# Designing a minibinder against a Chloroflexota GAF domain-containing protein

The target is a GAF domain-containing protein from Chloroflexota.

Target sequence: MNNAHLANFLQLAKRVTQAERGLVVDGSETVVAMVGLDEDTLQTGNLQTLIRQTVRDALDENRAILSNNIIRDPSEAPDTNTAFRNLRLMVGIPVGHGGVVYLDKQVRNGVILRKDIEQLQRFGQYLIEHELTGMDADAMYEHYQQMNAPAS

Starting binder: SNPLEEAIVDLFLKILKIVKDEDKREKILILIKQSYKFFEASKGNDPEKMEKLLKIIEKIKEVAGDKEELQKLLDKVIEDVKKEIEKIKQ

Predicted starting complex, target first:
Amino acid sequence: MNNAHLANFLQLAKRVTQAERGLVVDGSETVVAMVGLDEDTLQTGNLQTLIRQTVRDALDENRAILSNNIIRDPSEAPDTNTAFRNLRLMVGIPVGHGGVVYLDKQVRNGVILRKDIEQLQRFGQYLIEHELTGMDADAMYEHYQQMNAPAS
Amino acid sequence: SNPLEEAIVDLFLKILKIVKDEDKREKILILIKQSYKFFEASKGNDPEKMEKLLKIIEKIKEVAGDKEELQKLLDKVIEDVKKEIEKIKQ
């Protein structure tokens, strides 16, 4: 699986879940792309350790993991926030060949539902099985909606 | 943030470490998110919103199941919220 596919899948996953931040790792646990995160943020407190634990839990379970933990986000200044504003849910989504998408979102802004991350994992497998790893994020989203969106 | 707010957040963090059932975890996350708009009530001394926060925590207790450790944590926080409501109503 190439790096462009992983980066595009991250963008799809962020859009579907309305996550605020995320990254994707390849089968060697190398970060391929980030959205809403940067190196300075990752170095804050134990955030990188918490993200790696979420990635490893998703690999060990071999399935999408909803809310391994709610965390107090160490990248936010504690003296300016309420305890609730620092809460983020975290998810990990295996995407094939040892790759994992990590996403997080402030709890106050909503919950990422298990059905959505399970559908994303199945869609990621579908793309690999059908050799559709050349799609950009917009094309992925259109296909995802055709396959997974409920009738309204 | 005040000591009660910190206790409630600490409870939320501990619940999801203890509860392993994915359906229960999702229901608890939804209830935690719903509590946000009442969470600020502890700062504003608004007993009506504090009562609604209490109701949400009681629903979390119902979902969380019968593990003794978890029930003790929930009962302690419920008691603390009730005491704060009574203090506000004086």

All structures and binding outcomes here were predicted by computer, and none was measured.

1. With V9E, the binder was predicted to engage the target about as well as before. V9, on the first helix, had rested against target R72, A83 and L87. The glutamate lay against A83 and F84 and formed a salt bridge with R72, but binder E6 and D10 lost theirs to that arginine, suggesting an even trade. The swap was not kept.

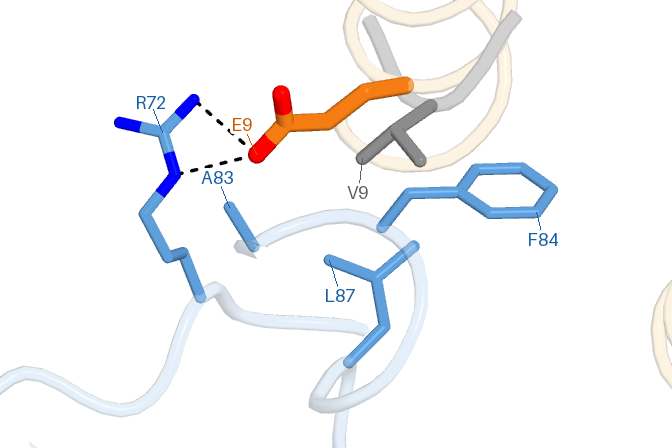
V9E near target R72, A83, F84 and L87, with the old side chain gray, the new one orange and target residues blue. Dashes in these pictures mark polar contacts in a single prediction; the description keeps to bonds found in a majority of the models.

2. My read on L29E was a large probable loss in affinity. L29, on the second helix, had nestled against target S67 and V111, and the candidate could not be placed reliably on the target. Burying a charge beside that valine would plausibly be costly.

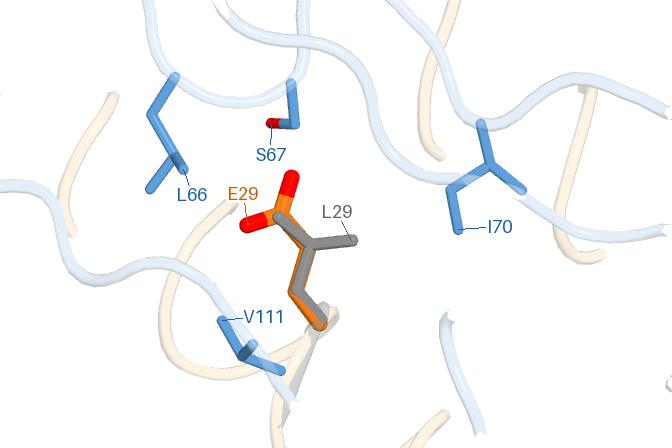
L29E laid onto the earlier design's pose, near target L66, S67, I70 and V111.

3. The E26K/I30T candidate was predicted to bind far more weakly than the starting design. E26 had touched target L66 and L113 and hydrogen-bonded to the R114 backbone, while I30 only grazed V111 and L113. No dependable pose emerged. Lysine cannot accept a hydrogen bond as glutamate does, but the paired swaps left the blame unassigned.

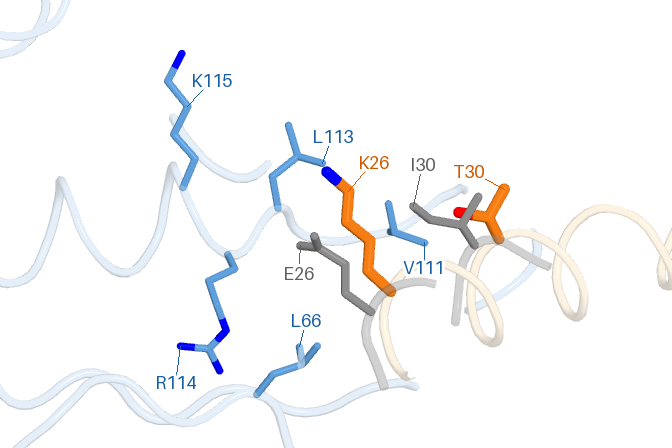
E26K/I30T near target L66, V111, L113, R114 and K115.

4. K33R left the modelled engagement essentially unchanged. Arginine lay along target V107, G110 and V111 just as lysine had, apparently one long cationic side chain standing in for another. The starting design stayed.

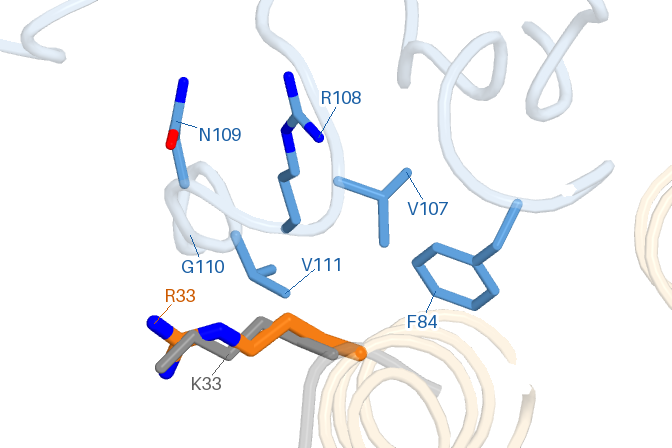
K33R near target V107, G110 and V111.

5. For L29W, the prediction was a steep drop in affinity. Leucine's contacts with target S67 and V111 again gave way to an uncertain pose. With both a charge and a bulky ring disfavored, I inferred a snug site suited to a medium aliphatic side chain.

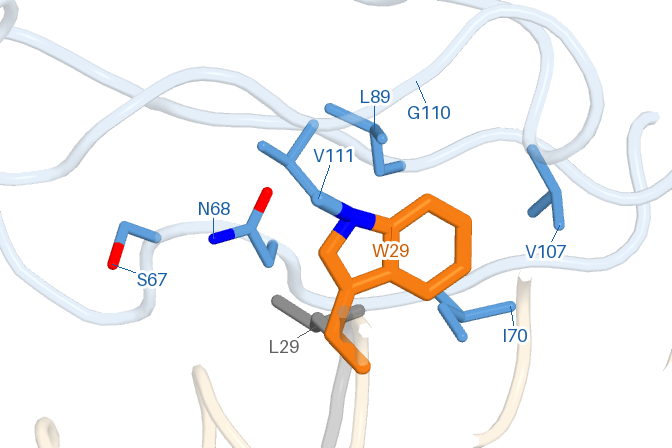
L29W near target S67, I70, L89 and V111.

6. The E5R candidate was expected to bind more weakly than the starting design. E5 had only brushed target T82 and A83, and arginine found no lasting partner, while binder V9 lost touch with target R72. These small changes did not clearly explain the loss.

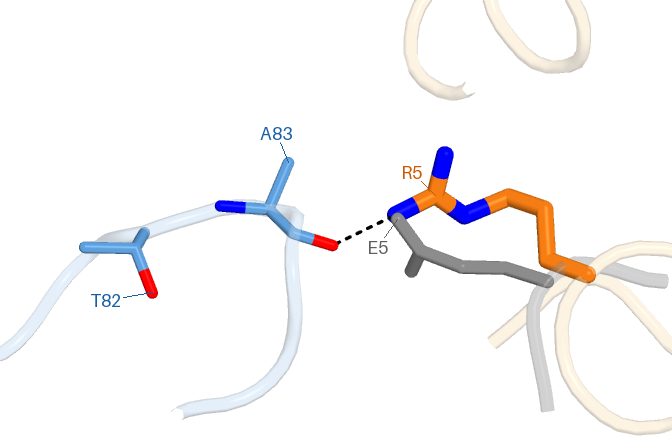
E5R near target T82 and A83.

7. S35A enhanced the predicted engagement and became the best design so far. Serine and alanine alike made only glancing contact with target F84, but binder E5 now hydrogen-bonded to target T82 and the A83 backbone. Alanine favors helices, so the benefit may have come indirectly, through a steadier second helix.

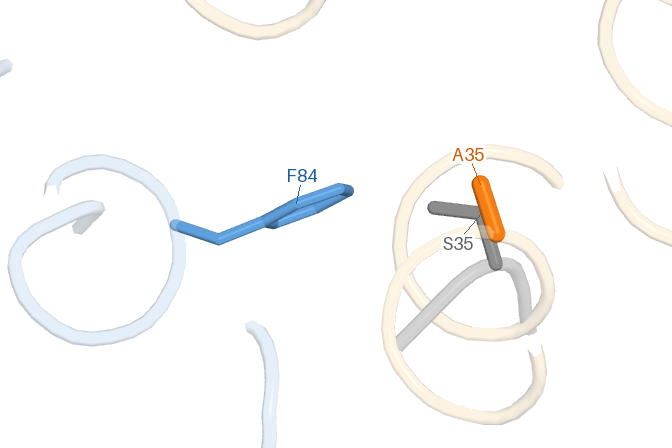
S35A near target F84.

8. I read E6K as probably making no real difference to affinity, and it was set aside. E6 had held target R72 through a salt bridge and a backbone hydrogen bond, whereas lysine made no persistent contact. Binder E5 also lost its new bonds. The E6 bridge seemed dispensable, perhaps because binder D10 could pair with the same arginine.

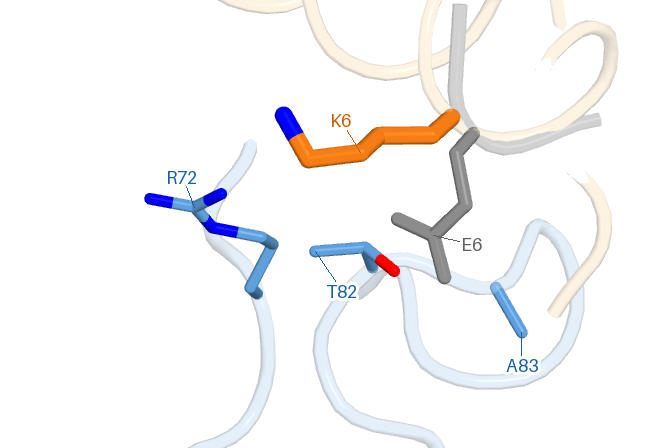
E6K near target R72, T82 and A83.

9. The Y36N/E40Y candidate was computed to bind more weakly than the best design so far. Y36 had spanned target F84, R85 and R108, but asparagine reached only F84. Position 40 exchanged a salt bridge with R85 for a hydrogen bond to T82 and contact with F84 and R85. Either the reduced coverage or the missing charge pair could have been responsible.

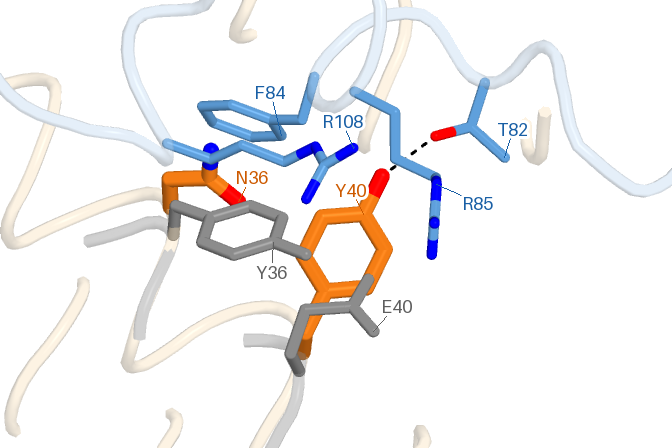
Y36N/E40Y near target T82, F84, R85 and R108.

10. With E26W/E40R, predicted engagement was severely impaired. Tryptophan lay against target I112, R114 and I117 but gave up glutamate's hydrogen bond to the R114 backbone. R40 lost the bridge to target R85 and scarcely reached T82. Both swaps removed an acid facing an arginine-bearing stretch, so either could have hurt.

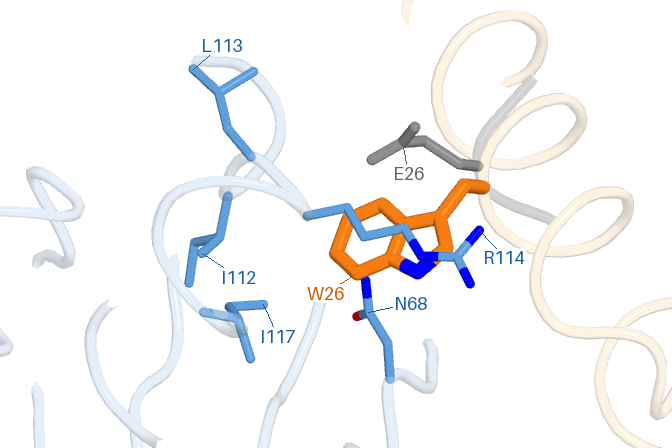
E26W near target I112, L113, R114 and I117.

11. D23E/K33R looked like a probable loss in affinity. The longer acid at 23 lost its salt bridge with target R114. R33 added a hydrogen bond to the target R108 backbone, but binder Y36 and E40 let go of target R85. K33R alone had been neutral in the starting design, which pointed tentatively to D23E or the combination.

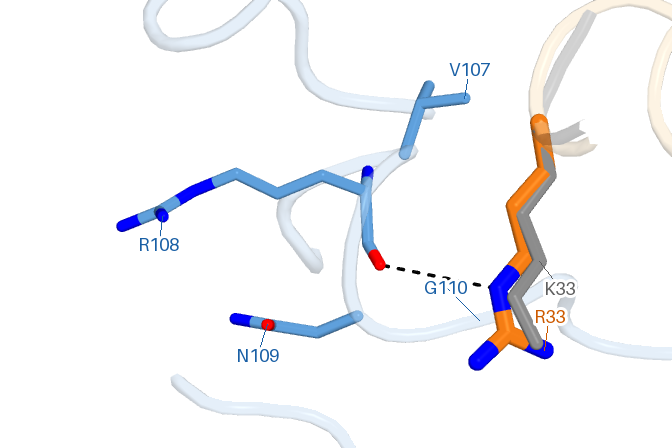
K33R near target V107, R108, N109 and G110.

12. The L16N/Y36I candidate was predicted to bind more strongly and took over as the best design so far, carrying S35A with it. L16 had simply leaned on target I70; asparagine kept that contact and hydrogen-bonded to the N68 and I70 backbone. I36 retained target F84 and R108 and traded R85 for V107, while binder E40 moved its salt bridge from R85 to R108. An amide suits exposed backbone, and isoleucine suits a greasy patch, but neither swap was tested alone.

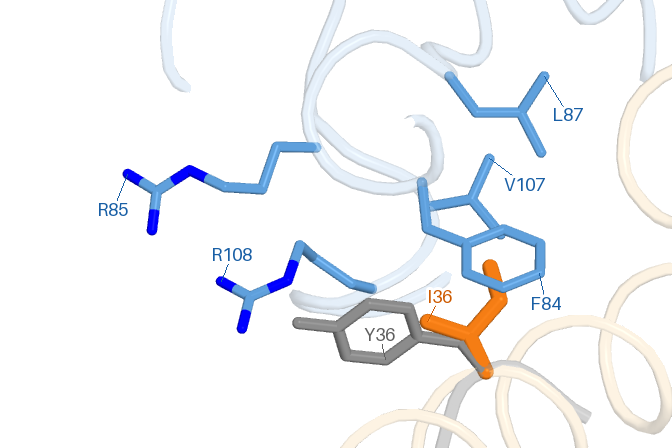
Y36I near target F84, R85, V107 and R108.

13. Under D23S, modelled engagement was preserved, and the aspartate stayed. Serine lost the salt bridge with target R114, and binder R25 lost a hydrogen bond to the target S67 backbone. The bridge apparently mattered little, so its loss alone was an unlikely explanation for candidate 11.

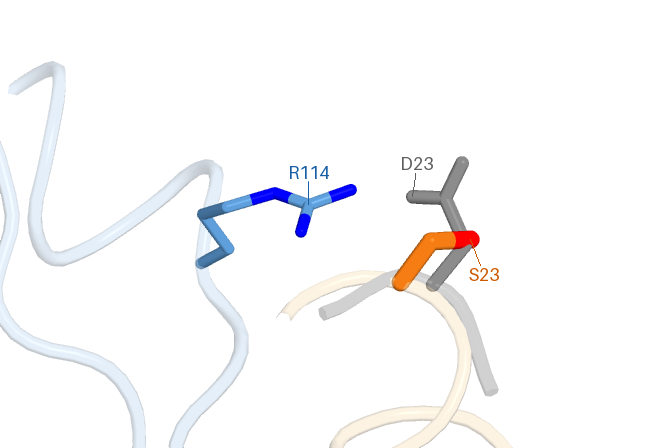
D23S near target R114.

14. My read on L13F/E26K was a large predicted fall in affinity. Phenylalanine kept leucine's contacts with target I70 and I71 but exchanged L87 for R72. K26 lost hold of target L113 and the R114 backbone, and binder E22 and D23 lost their bridges to target R63 and R114. Every candidate replacing E26 had fared much worse, implicating that glutamate, although each carried a second swap.

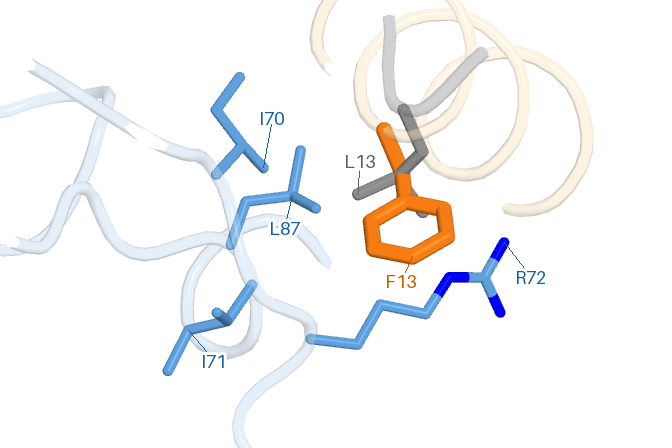
L13F near target I70, I71, R72 and L87.

15. The K33H candidate was expected to bind more strongly and became the best design so far. Lysine had by then touched only target G110. Histidine added V111 and a hydrogen bond to the V107 backbone, and binder E22 gained one to target S67. The compact ring probably fitted this turn better than a long, flexible cation.

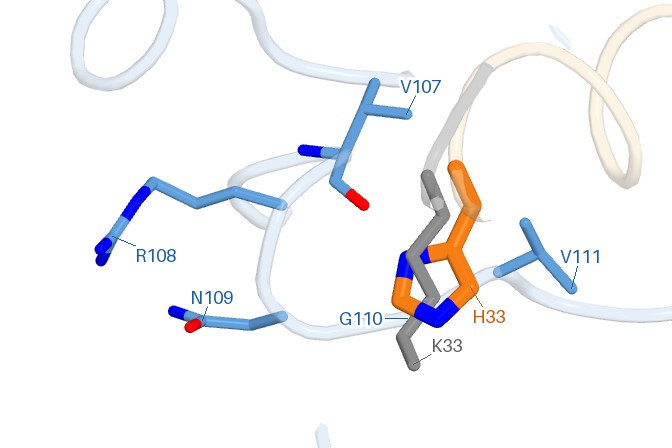
K33H near target V107, G110 and V111.

16. I8P/N16S impaired the predicted engagement and was dropped. Proline still touched target F84, as isoleucine had, but may have distorted the first helix: binder E5, V9 and D10 all lost contacts. Serine hydrogen-bonded to target N69 and gave up asparagine's grip on I70. The two effects could not be separated.

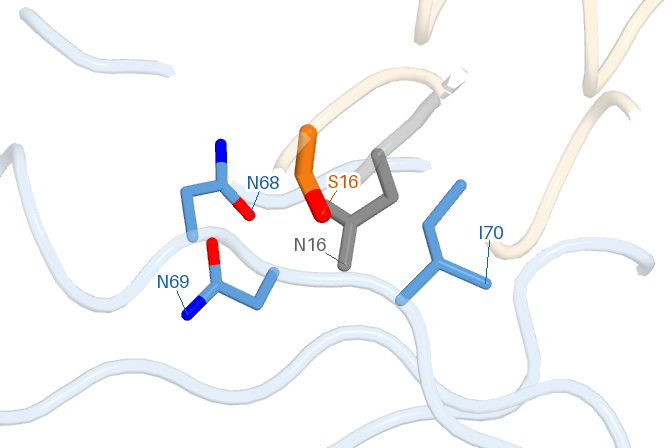
N16S near target N68, N69 and I70.

The best design overall was candidate 15, carrying L16N/K33H/S35A/Y36I. It was predicted to bind far better than the start, with a confidently modelled interface.

Final binder: SNPLEEAIVDLFLKINKIVKDEDKREKILILIHQAIKFFEASKGNDPEKMEKLLKIIEKIKEVAGDKEELQKLLDKVIEDVKKEIEKIKQ

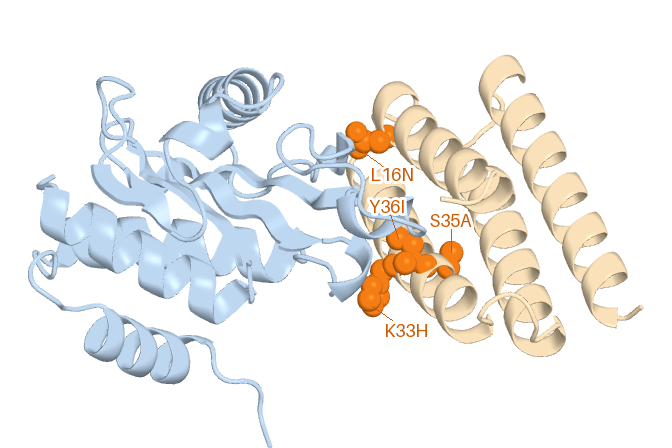
The final complex, with the target pale blue, the binder pale orange and side chains differing from the start as orange spheres.

For this target, the predictions favored a hydrophobic center spread over two binder helices. Binder I8, V9, F12, I36 and F39 gathered around target F84, L13 covered I70 and L87, and L29 sat among I70, L89, V107 and V111. Position 29 appeared to need a medium aliphatic residue, tolerating neither glutamate nor tryptophan.

Around that center, the predictions favored side chains that hydrogen-bond to the target's backbone: binder E26 to R114, H33 to V107, N16 to I70, and E5 to A83 and F84. Alanine was preferred to serine at 35. Support for N16, I36 and E26 came only from paired swaps.

Binder acids faced target R63, R72, R108 and R114, though the bridges from E6 and D23 could each be removed at little predicted cost. The predictions argued against arginine at 5 and, less certainly, against replacing E26 or E40, a small polar residue at 36, or proline within the first helix.